A binder for this site has to cover exposed aromatic and aliphatic side chains while accommodating the charged and polar groups among them, which are costly to strip of water. The surface belongs to a PemK/MazF family toxin from a type II toxin-antitoxin system of Lactobacillaceae.

The target sequence was: MVLSGLRQGDIIMLDNAPKPEHNHEQKGYRPWLVVSDPFLTVVTPFAWVIPFTSEEKIFPTVVKWDGKKEGTITKGTLLVEQMTSLDLENRQYKIVDHVDHIPQQVFRNIVSILGI

The starting design, a 63-residue minibinder, was: DEGDTIEELARKISALSFAIQVVEADMKTAGGEEYEALKAKLDRLEARAAELRQILIAKVAAQ

A model of the two together, with the target as the first chain:
Amino acid sequence: MVLSGLRQGDIIMLDNAPKPEHNHEQKGYRPWLVVSDPFLTVVTPFAWVIPFTSEEKIFPTVVKWDGKKEGTITKGTLLVEQMTSLDLENRQYKIVDHVDHIPQQVFRNIVSILGI
Amino acid sequence: DEGDTIEELARKISALSFAIQVVEADMKTAGGEEYEALKAKLDRLEARAAELRQILIAKVAAQ
């Protein structure tokens, strides 16, 4: 089952919006941080994920991700404002990293963006 | 709520989960009236999340 091994704090590689073969320059394959509640990945095929980018961004909504500090190979900038819900049951993805504790700033930024 | 789709319920439950994480973190450094306000908010968030989880479980079972 796609979701049976997926946990909050996993970092997965996936292509959220694959493009036709002639446009290989489109940026689609990247790491995503899984932030959804473990209950949801047990009972639904949906996961809430946030993409990483290697580009340097200085927007108030992003979170810098220092791979050394977090203990991950993955590094860069989390684009919290691009958090999305994906149906992962029918998608190809690969778990490439994990953190036991998502930095609190990620949750604070999510809460701010959602207005809750 | 009962009219929401499974995805809409999952989204609402996740939003509550995010808010709970922030409130719990804030409670660790709060005291007095601030702590009591955060505790009351936490109780409301957890009660709402429990309610939505029951609805989601029922909806999944009805599929």

All structures and outcomes here came from computed predictions, and no affinity was measured. In the starting model, the binder's first helix ran from target Phe46 past Trp48 to Phe107 and Arg108, while its second helix lay against target Phe39. Each step edited the best design so far, called the parent.

The first step made S14A and V22N in the first helix. Binder Ser14 had rested against target Trp48, and Val22 against target Phe107, Arg108 and Val111. Predicted affinity fell sharply, and the parent was kept. The variant could not be placed reliably. An amide would plausibly suit valine's greasy surroundings poorly, although the lost serine hydroxyl may also have mattered.

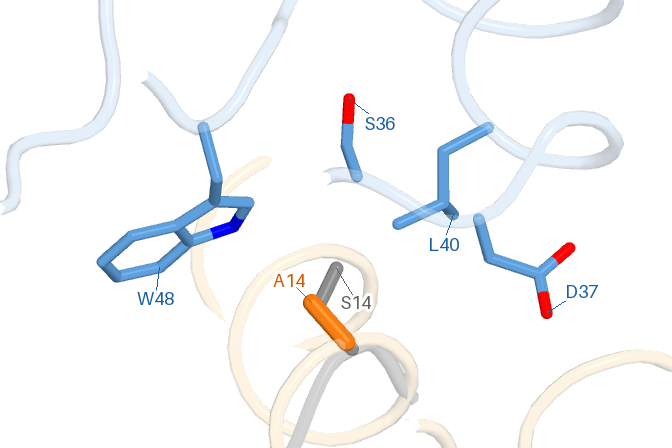
S14A laid onto the parent's pose, with the old side chain gray, the new one orange, and target Ser36, Asp37, Leu40 and Trp48 blue. Throughout, dashed lines are the polar contacts of just the one model drawn; a bond that most other predictions lack is treated as absent in the text.

Next came A15L and A25D. Binder Ala15 had only grazed target Leu114 and Ile116, while Ala25 lay against target Gln104. The predicted effect was positive, and both edits were carried forward. Leu15 reached target Ile116, and Asp25 kept the Gln104 contact while forming a salt bridge with target Arg108. Added nonpolar burial, the charge pair or both could have been responsible.

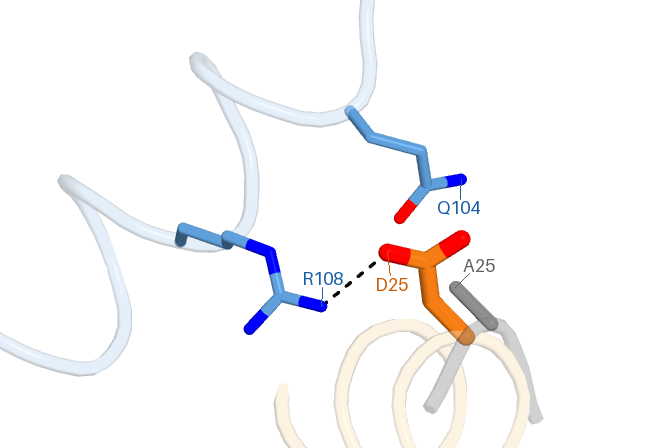
A25D with target Gln104 and Arg108.

The third step combined E7D with F18D. Binder Glu7 had leaned on target Phe46, and Phe18 had sat among target Val35, Met83, Phe107 and Ile110. The pair was predicted to destabilize the complex greatly and was dropped. No dependable bound arrangement emerged. Putting a carboxylate into a hydrophobic pocket was the likelier cause, though the shortening at position 7 was not tested separately.

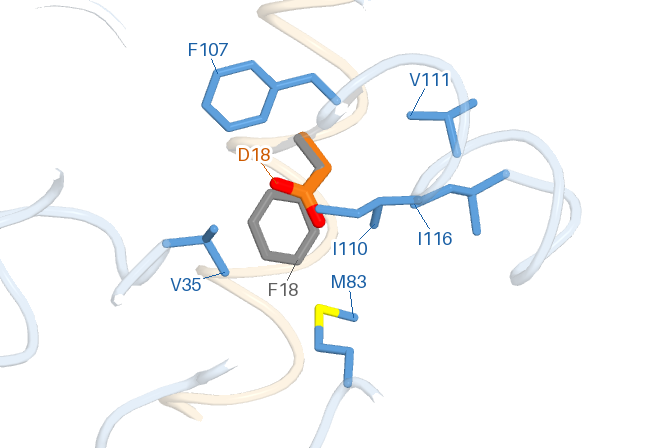
F18D laid onto the parent's pose, among target Val35, Met83, Phe107, Ile110, Val111 and Ile116.

I6Q and D26E altered opposite ends of the first helix, where binder Ile6 touched target Thr44 and Asp26 paired with target Arg108. Predicted affinity fell, so the parent stayed. Neither new side chain held a steady contact, although binder Ile13 gained target Phe39 and Leu15 gained target Leu114. Glutamate preserved the charge without preserving the salt bridge, suggesting that reach mattered, but the lost isoleucine packing may have contributed too.

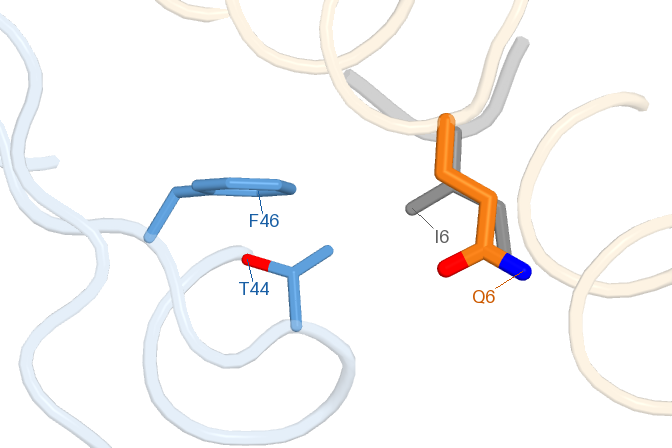
I6Q with target Thr44 and Phe46.

In the fifth step, E7Y and F18M replaced the glutamate beside target Phe46 and the ring in the pocket around target Met83. The predicted effect was strongly negative, and neither was kept. Binder Tyr7 touched target Leu40, Thr44 and Phe46 and hydrogen-bonded to Ser85, while binder Met18 traded target Met83 for Trp48. Binder Leu15 gained packing, but Ile6 and Ile13 lost contacts, and Ser14 lost its hydrogen bond to target Trp48. Flexible methionine may have filled the pocket less well, or tyrosine may have displaced the helix.

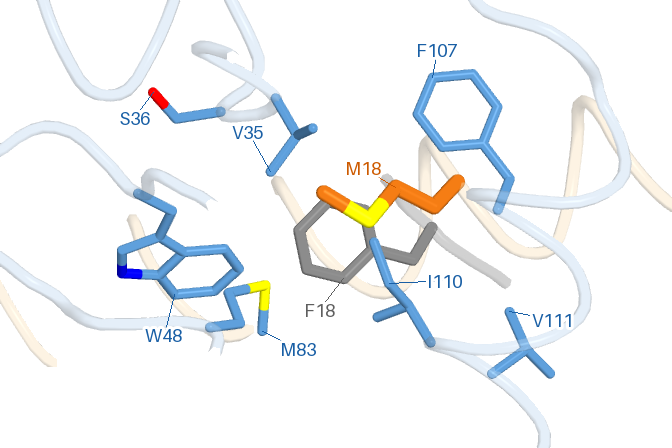
F18M with target Val35, Trp48, Met83, Phe107 and Ile110.

R11Y and D25V followed. Binder Arg11 had lain against target Trp48, and Asp25 had engaged target Gln104 and Arg108. Together the edits were predicted to destabilize the complex, leaving the parent in place. Tyr11 and Val25 retained the packing partners, and binder Leu15 gained target Leu114, but the salt bridge disappeared. That uncompensated loss, valine's weak preference for helices, or the removal of arginine could each have carried a cost.

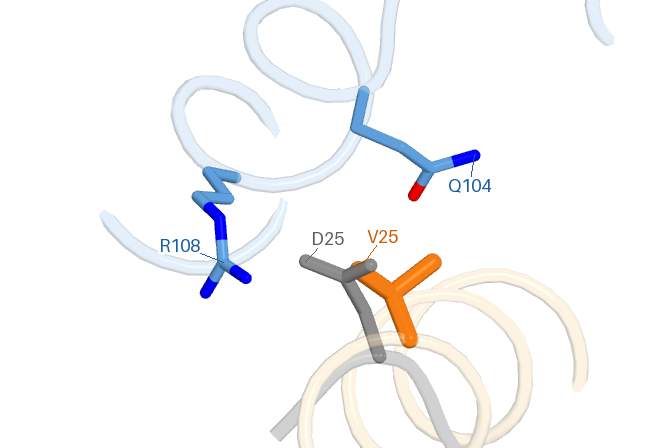
D25V with target Gln104 and Arg108.

The seventh step made L56K and I57L in the second helix. Both original residues touched target Phe39, and binder Leu56 also met target Val43. Predicted affinity fell steeply, and the variant was set aside. Its position on the target was too uncertain to assign contacts. Lysine's charge beside a nonpolar patch seemed the larger disturbance, although leucine's different branching could not be excluded.

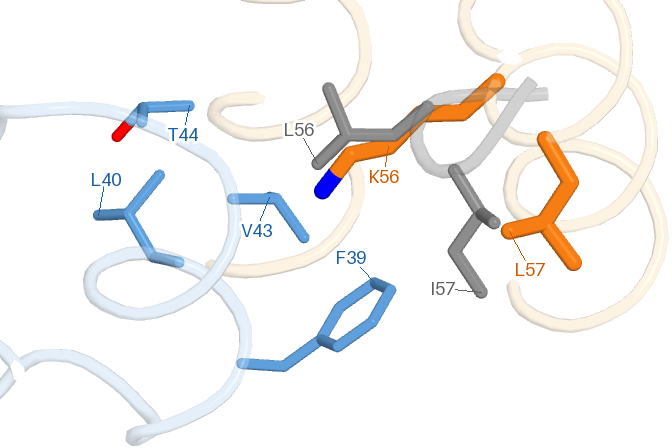
L56K and I57L with target Phe39, Leu40, Val43 and Thr44.

Q21T, on its own, shortened a binder glutamine that rested on target Phe107. Predicted affinity was essentially unchanged, and the parent was retained. Threonine still reached the ring, while binder Leu56 lost contact with target Val43. A smaller side chain could apparently supply comparable packing here.

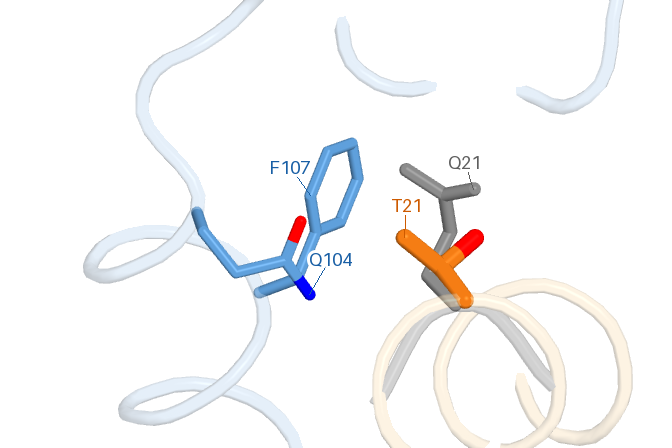
Q21T with target Gln104 and Phe107.

The ninth step paired E7K with D25P, replacing the binder acid on target Phe46 and the one that met target Gln104 and Arg108. These edits were predicted to stabilize the complex, and the variant became the parent. Lys7 still lay on Phe46, and Pro25 touched Gln104 without the salt bridge. Binder Phe18 gained target Trp48 and Gln21 gained a backbone hydrogen bond to target Gln104, while binder Ala10 and Arg11 lost their packing. The helix may have settled differently, but the contacts did not reveal which edit helped.

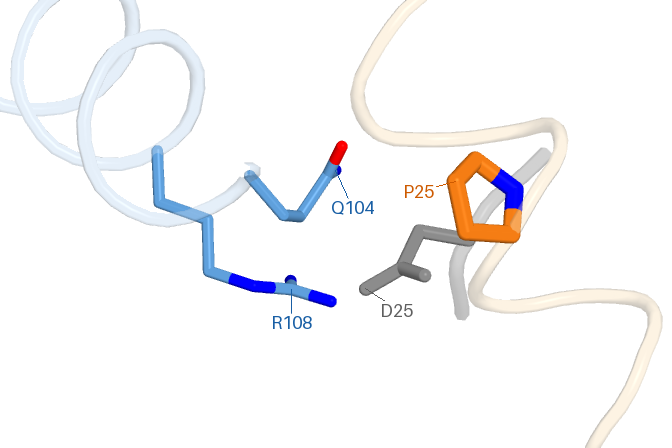
D25P with target Gln104 and Arg108.

F18V and R53A then trimmed a large side chain from each helix. Binder Phe18 had filled the hydrophobic pocket, now including target Trp48 and Leu114, and Arg53 had paired with target Asp37 while lying on Phe39. A large fall in predicted affinity ruled out the pair. The model offered no trustworthy placement. Valine probably left the pocket underfilled, and alanine could offer neither arginine's reach nor its charge.

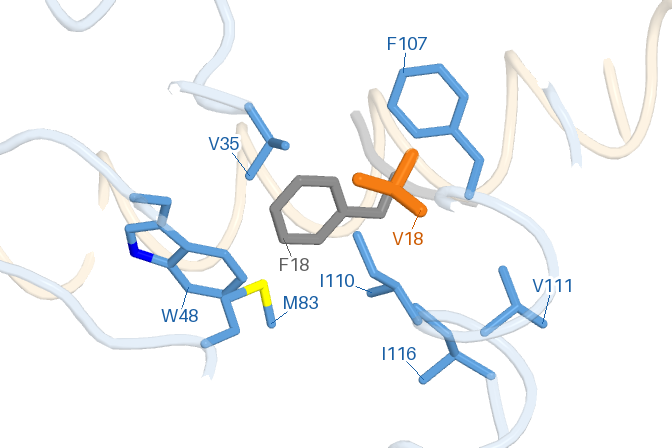
F18V with target Val35, Trp48, Met83, Phe107 and Ile110.

The eleventh step was the single edit D26Y, at the binder aspartate that formed a salt bridge with target Arg108. Its predicted effect was strongly negative, so Asp26 stayed. Tyrosine merely brushed the arginine. Taken with the earlier glutamate variant, this suggested that the site favored a negative charge on a short side chain.

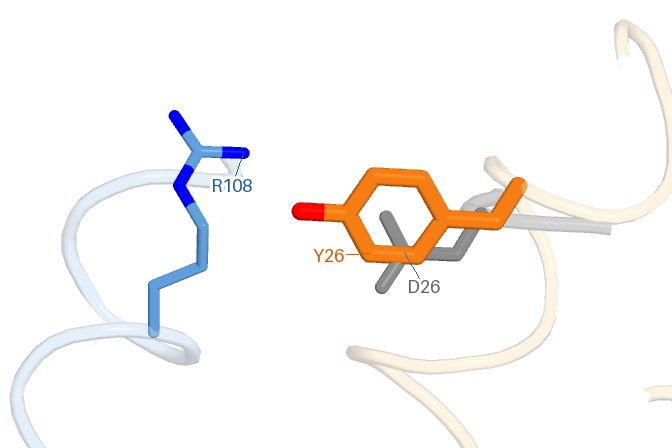
D26Y with target Arg108.

K7I and L56R removed one positive charge and introduced another. Binder Lys7 had contacted target Phe46, and Leu56 had covered target Phe39 and Val43. The combination was predicted to destabilize the complex severely and was discarded. Ile7 touched target Thr44 instead, and Arg56 kept only Phe39. Despite some new packing nearby, binder Ile13 left target Leu40, and Ser14 and Ser17 lost their hydrogen bonds to target Trp48 and Asp37, respectively. A charge at position 56 may have shifted the binder, though either edit could have contributed.

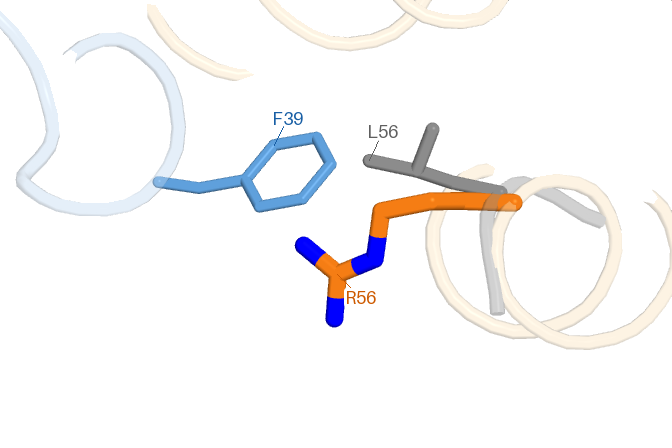
L56R beside target Phe39, with the old binder laid onto the new pose.

In step thirteen, V22F and P25I changed the binder valine set against target Phe107, Arg108 and Val111 and the proline beside target Gln104. Predicted affinity fell far below that of the parent, which was kept. With no reliable model of the complex, the cause remained open. Phenylalanine may have been too bulky for valine's space, or removing proline may have altered the local backbone.

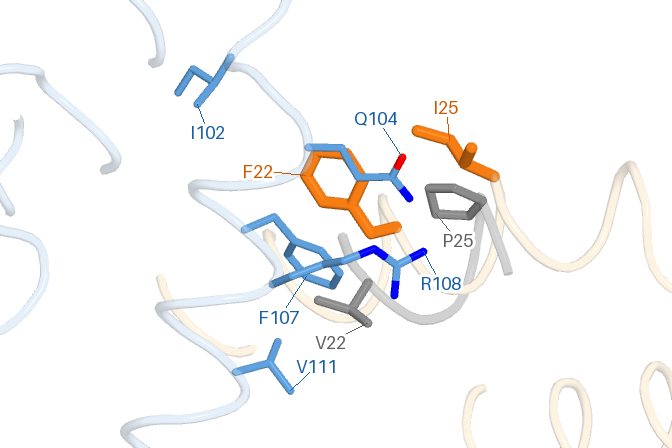
V22F and P25I with target Ile102, Gln104, Phe107, Arg108 and Val111.

Q21W and R53F introduced an aromatic residue into each helix. Binder Gln21 had touched target Phe107 and made a backbone hydrogen bond to Gln104, while binder Arg53 engaged target Asp37 and Phe39. The predicted effect was large and negative, and both were dropped. Trp21 spread across target Gln8, Asp37 and Phe107. Phe53 kept Phe39 without the salt bridge, and binder Leu56 and Ile57 both lost that ring. New hydrogen bonds from binder Val22 and Asp26 to target Gln104 apparently could not offset the disturbance.

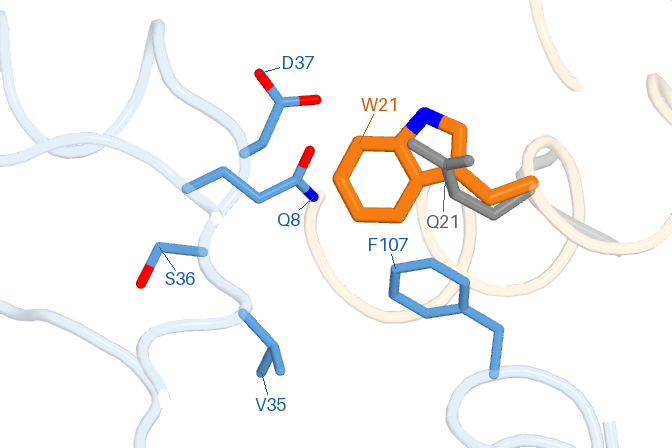
Q21W with target Gln8, Val35, Ser36, Asp37 and Phe107.

The fifteenth step made L56E alone, at the binder leucine over target Phe39 and Val43. Predicted affinity fell sharply, and leucine was retained. Glu56 held only Phe39. As in the arginine variant, some packing appeared near the start of the first helix, but binder Ile13 lost target Leu40 and the Ser14 and Ser17 hydrogen bonds vanished. Similar results with either charge suggested that this position needed a nonpolar side chain.

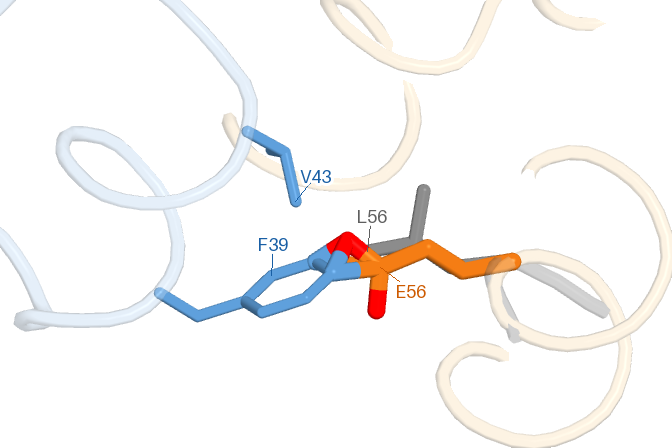
L56E beside target Phe39 and Val43, with the old binder laid onto the new pose.

S17K and V60E came next. Binder Ser17 had hydrogen-bonded to target Asp37, and Val60 had only skimmed target Val43. The pair was predicted to destabilize the complex and was not carried forward. Lys17 formed a salt bridge with Asp37, and Glu60 remained peripheral. Packing shifted along the first helix, and binder Ser14 and Gln21 lost their hydrogen bonds to target Trp48 and Gln104. The new charge pair may not have repaid that rearrangement.

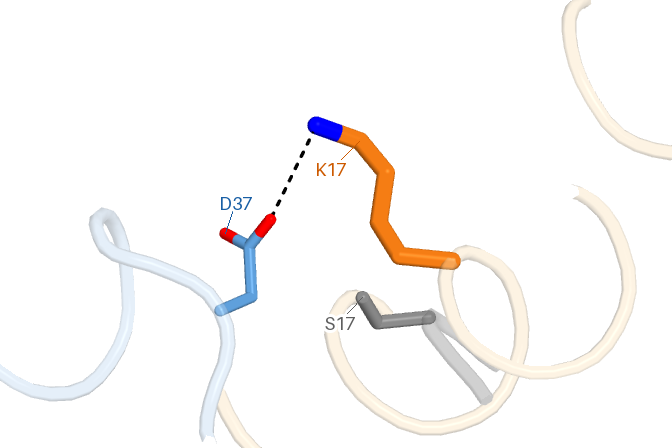
S17K with target Asp37.

Step seventeen, S14Q, lengthened the binder serine that touched and hydrogen-bonded to target Trp48. Predicted affinity rose, making this the new parent. Gln14 lay against target Ser36, Asp37, Leu40 and Trp48 and hydrogen-bonded to the Asp37 backbone. Binder Ile13 gained target Phe39, and Gln21 gained a hydrogen bond to target Gln8, although binder Val22 lost target Arg108 and Arg53 lost its salt bridge. Glutamine probably filled space that serine could not, while finding a partner for its amide.

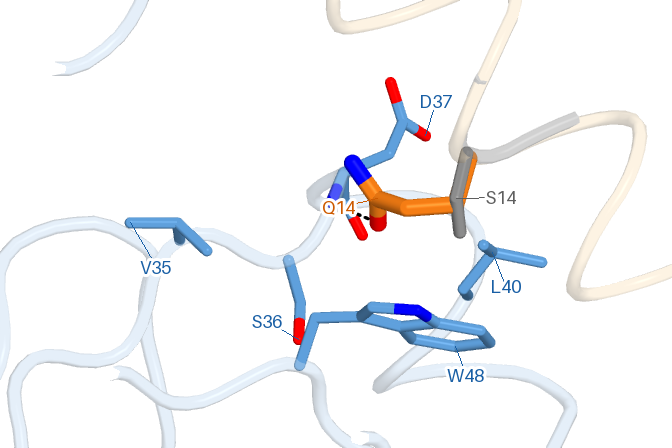
S14Q with target Val35, Ser36, Asp37, Leu40 and Trp48.

Q14R and L56R replaced that glutamine, between target Asp37 and Trp48, and the binder leucine on target Phe39 and Val43. The predicted effect was strongly negative, and the parent stood. No credible docking arrangement was obtained. Charge at position 56 had already fared poorly, so the result said little about arginine at position 14 by itself.

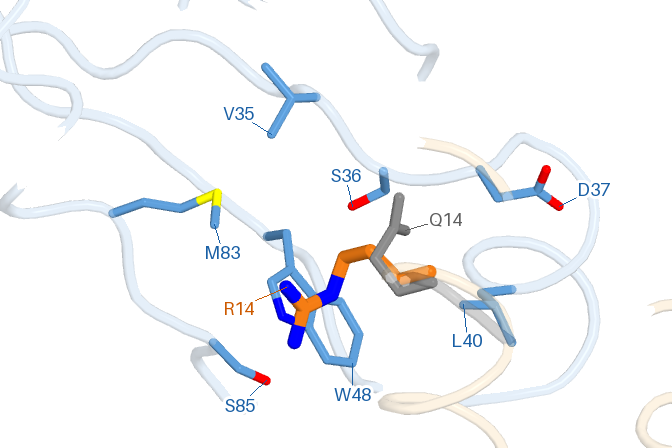
Q14R with target Ser36, Asp37, Leu40, Trp48, Met83 and Ser85.

The nineteenth step made L15I and Q21I. Binder Leu15 had touched target Leu114 and Ile116, and Gln21 had engaged target Gln8, Gln104 and Phe107. The predicted effect was about neutral, so the parent remained. Ile15 kept only Ile116, while Ile21 lost the Gln8 hydrogen bond but preserved the Phe107 packing and the backbone bond to Gln104. The lost contacts were perhaps minor, or the edits offset each other.

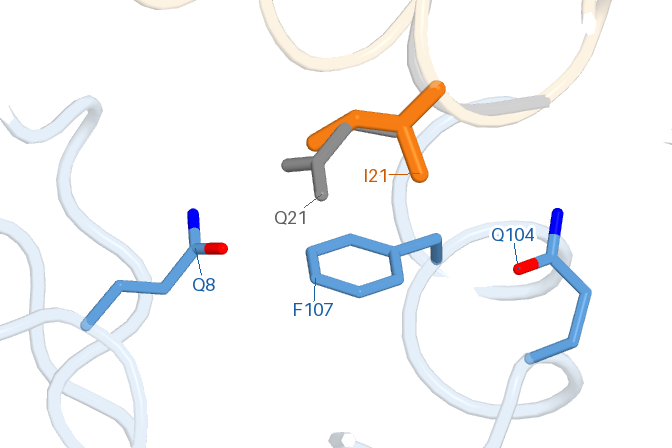
Q21I with target Gln8, Gln104 and Phe107.

The best design overall came from step seventeen. It carried E7K, S14Q, A15L and A25P relative to the start, and its predicted affinity was far higher, with a confidently modelled interface.

Its sequence was: DEGDTIKELARKIQLLSFAIQVVEPDMKTAGGEEYEALKAKLDRLEARAAELRQILIAKVAAQ

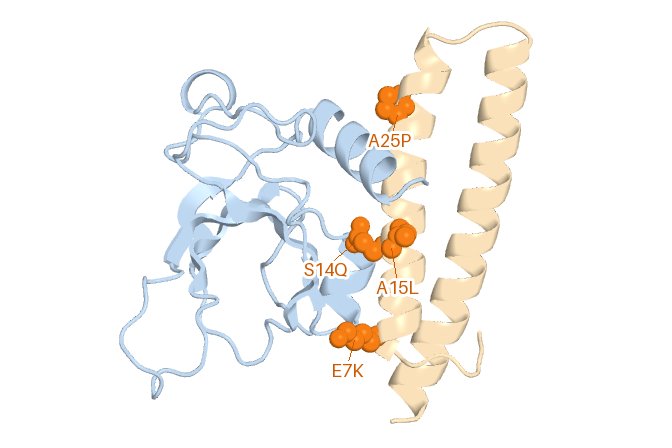
The final complex, with the target pale blue, the binder pale orange, and side chains that differ from the start as orange spheres.

Taken together, the predictions favored a binder with closely fitted nonpolar side chains on both helices. Binder Phe18 occupied the pocket formed by target Val35, Trp48, Met83, Phe107 and Ile110, and the compact binder Val22 met target Phe107 and Val111. Binder Ile13, Leu56 and Ile57 gathered around target Phe39, while Leu15 covered target Leu114 and Ile116. Among these, only Leu56 was tested alone, so the case for the others rested on paired edits or modelled contacts.

The favored polar residues had the length to meet a particular partner: glutamine at binder position 14 for the target Asp37 backbone, aspartate at 26 for target Arg108 and, less certainly, serine at 17 for the Asp37 side chain. Binder Lys7 and Pro25 were favored as a pair, and position 21 tolerated threonine or isoleucine against target Phe107. The predictions argued against charge at binder position 56 and against replacing Asp26. They also disfavored variants that removed the ring at 18, put a polar or bulky residue at 22, or gained local contacts while loosening the fit elsewhere along the helices.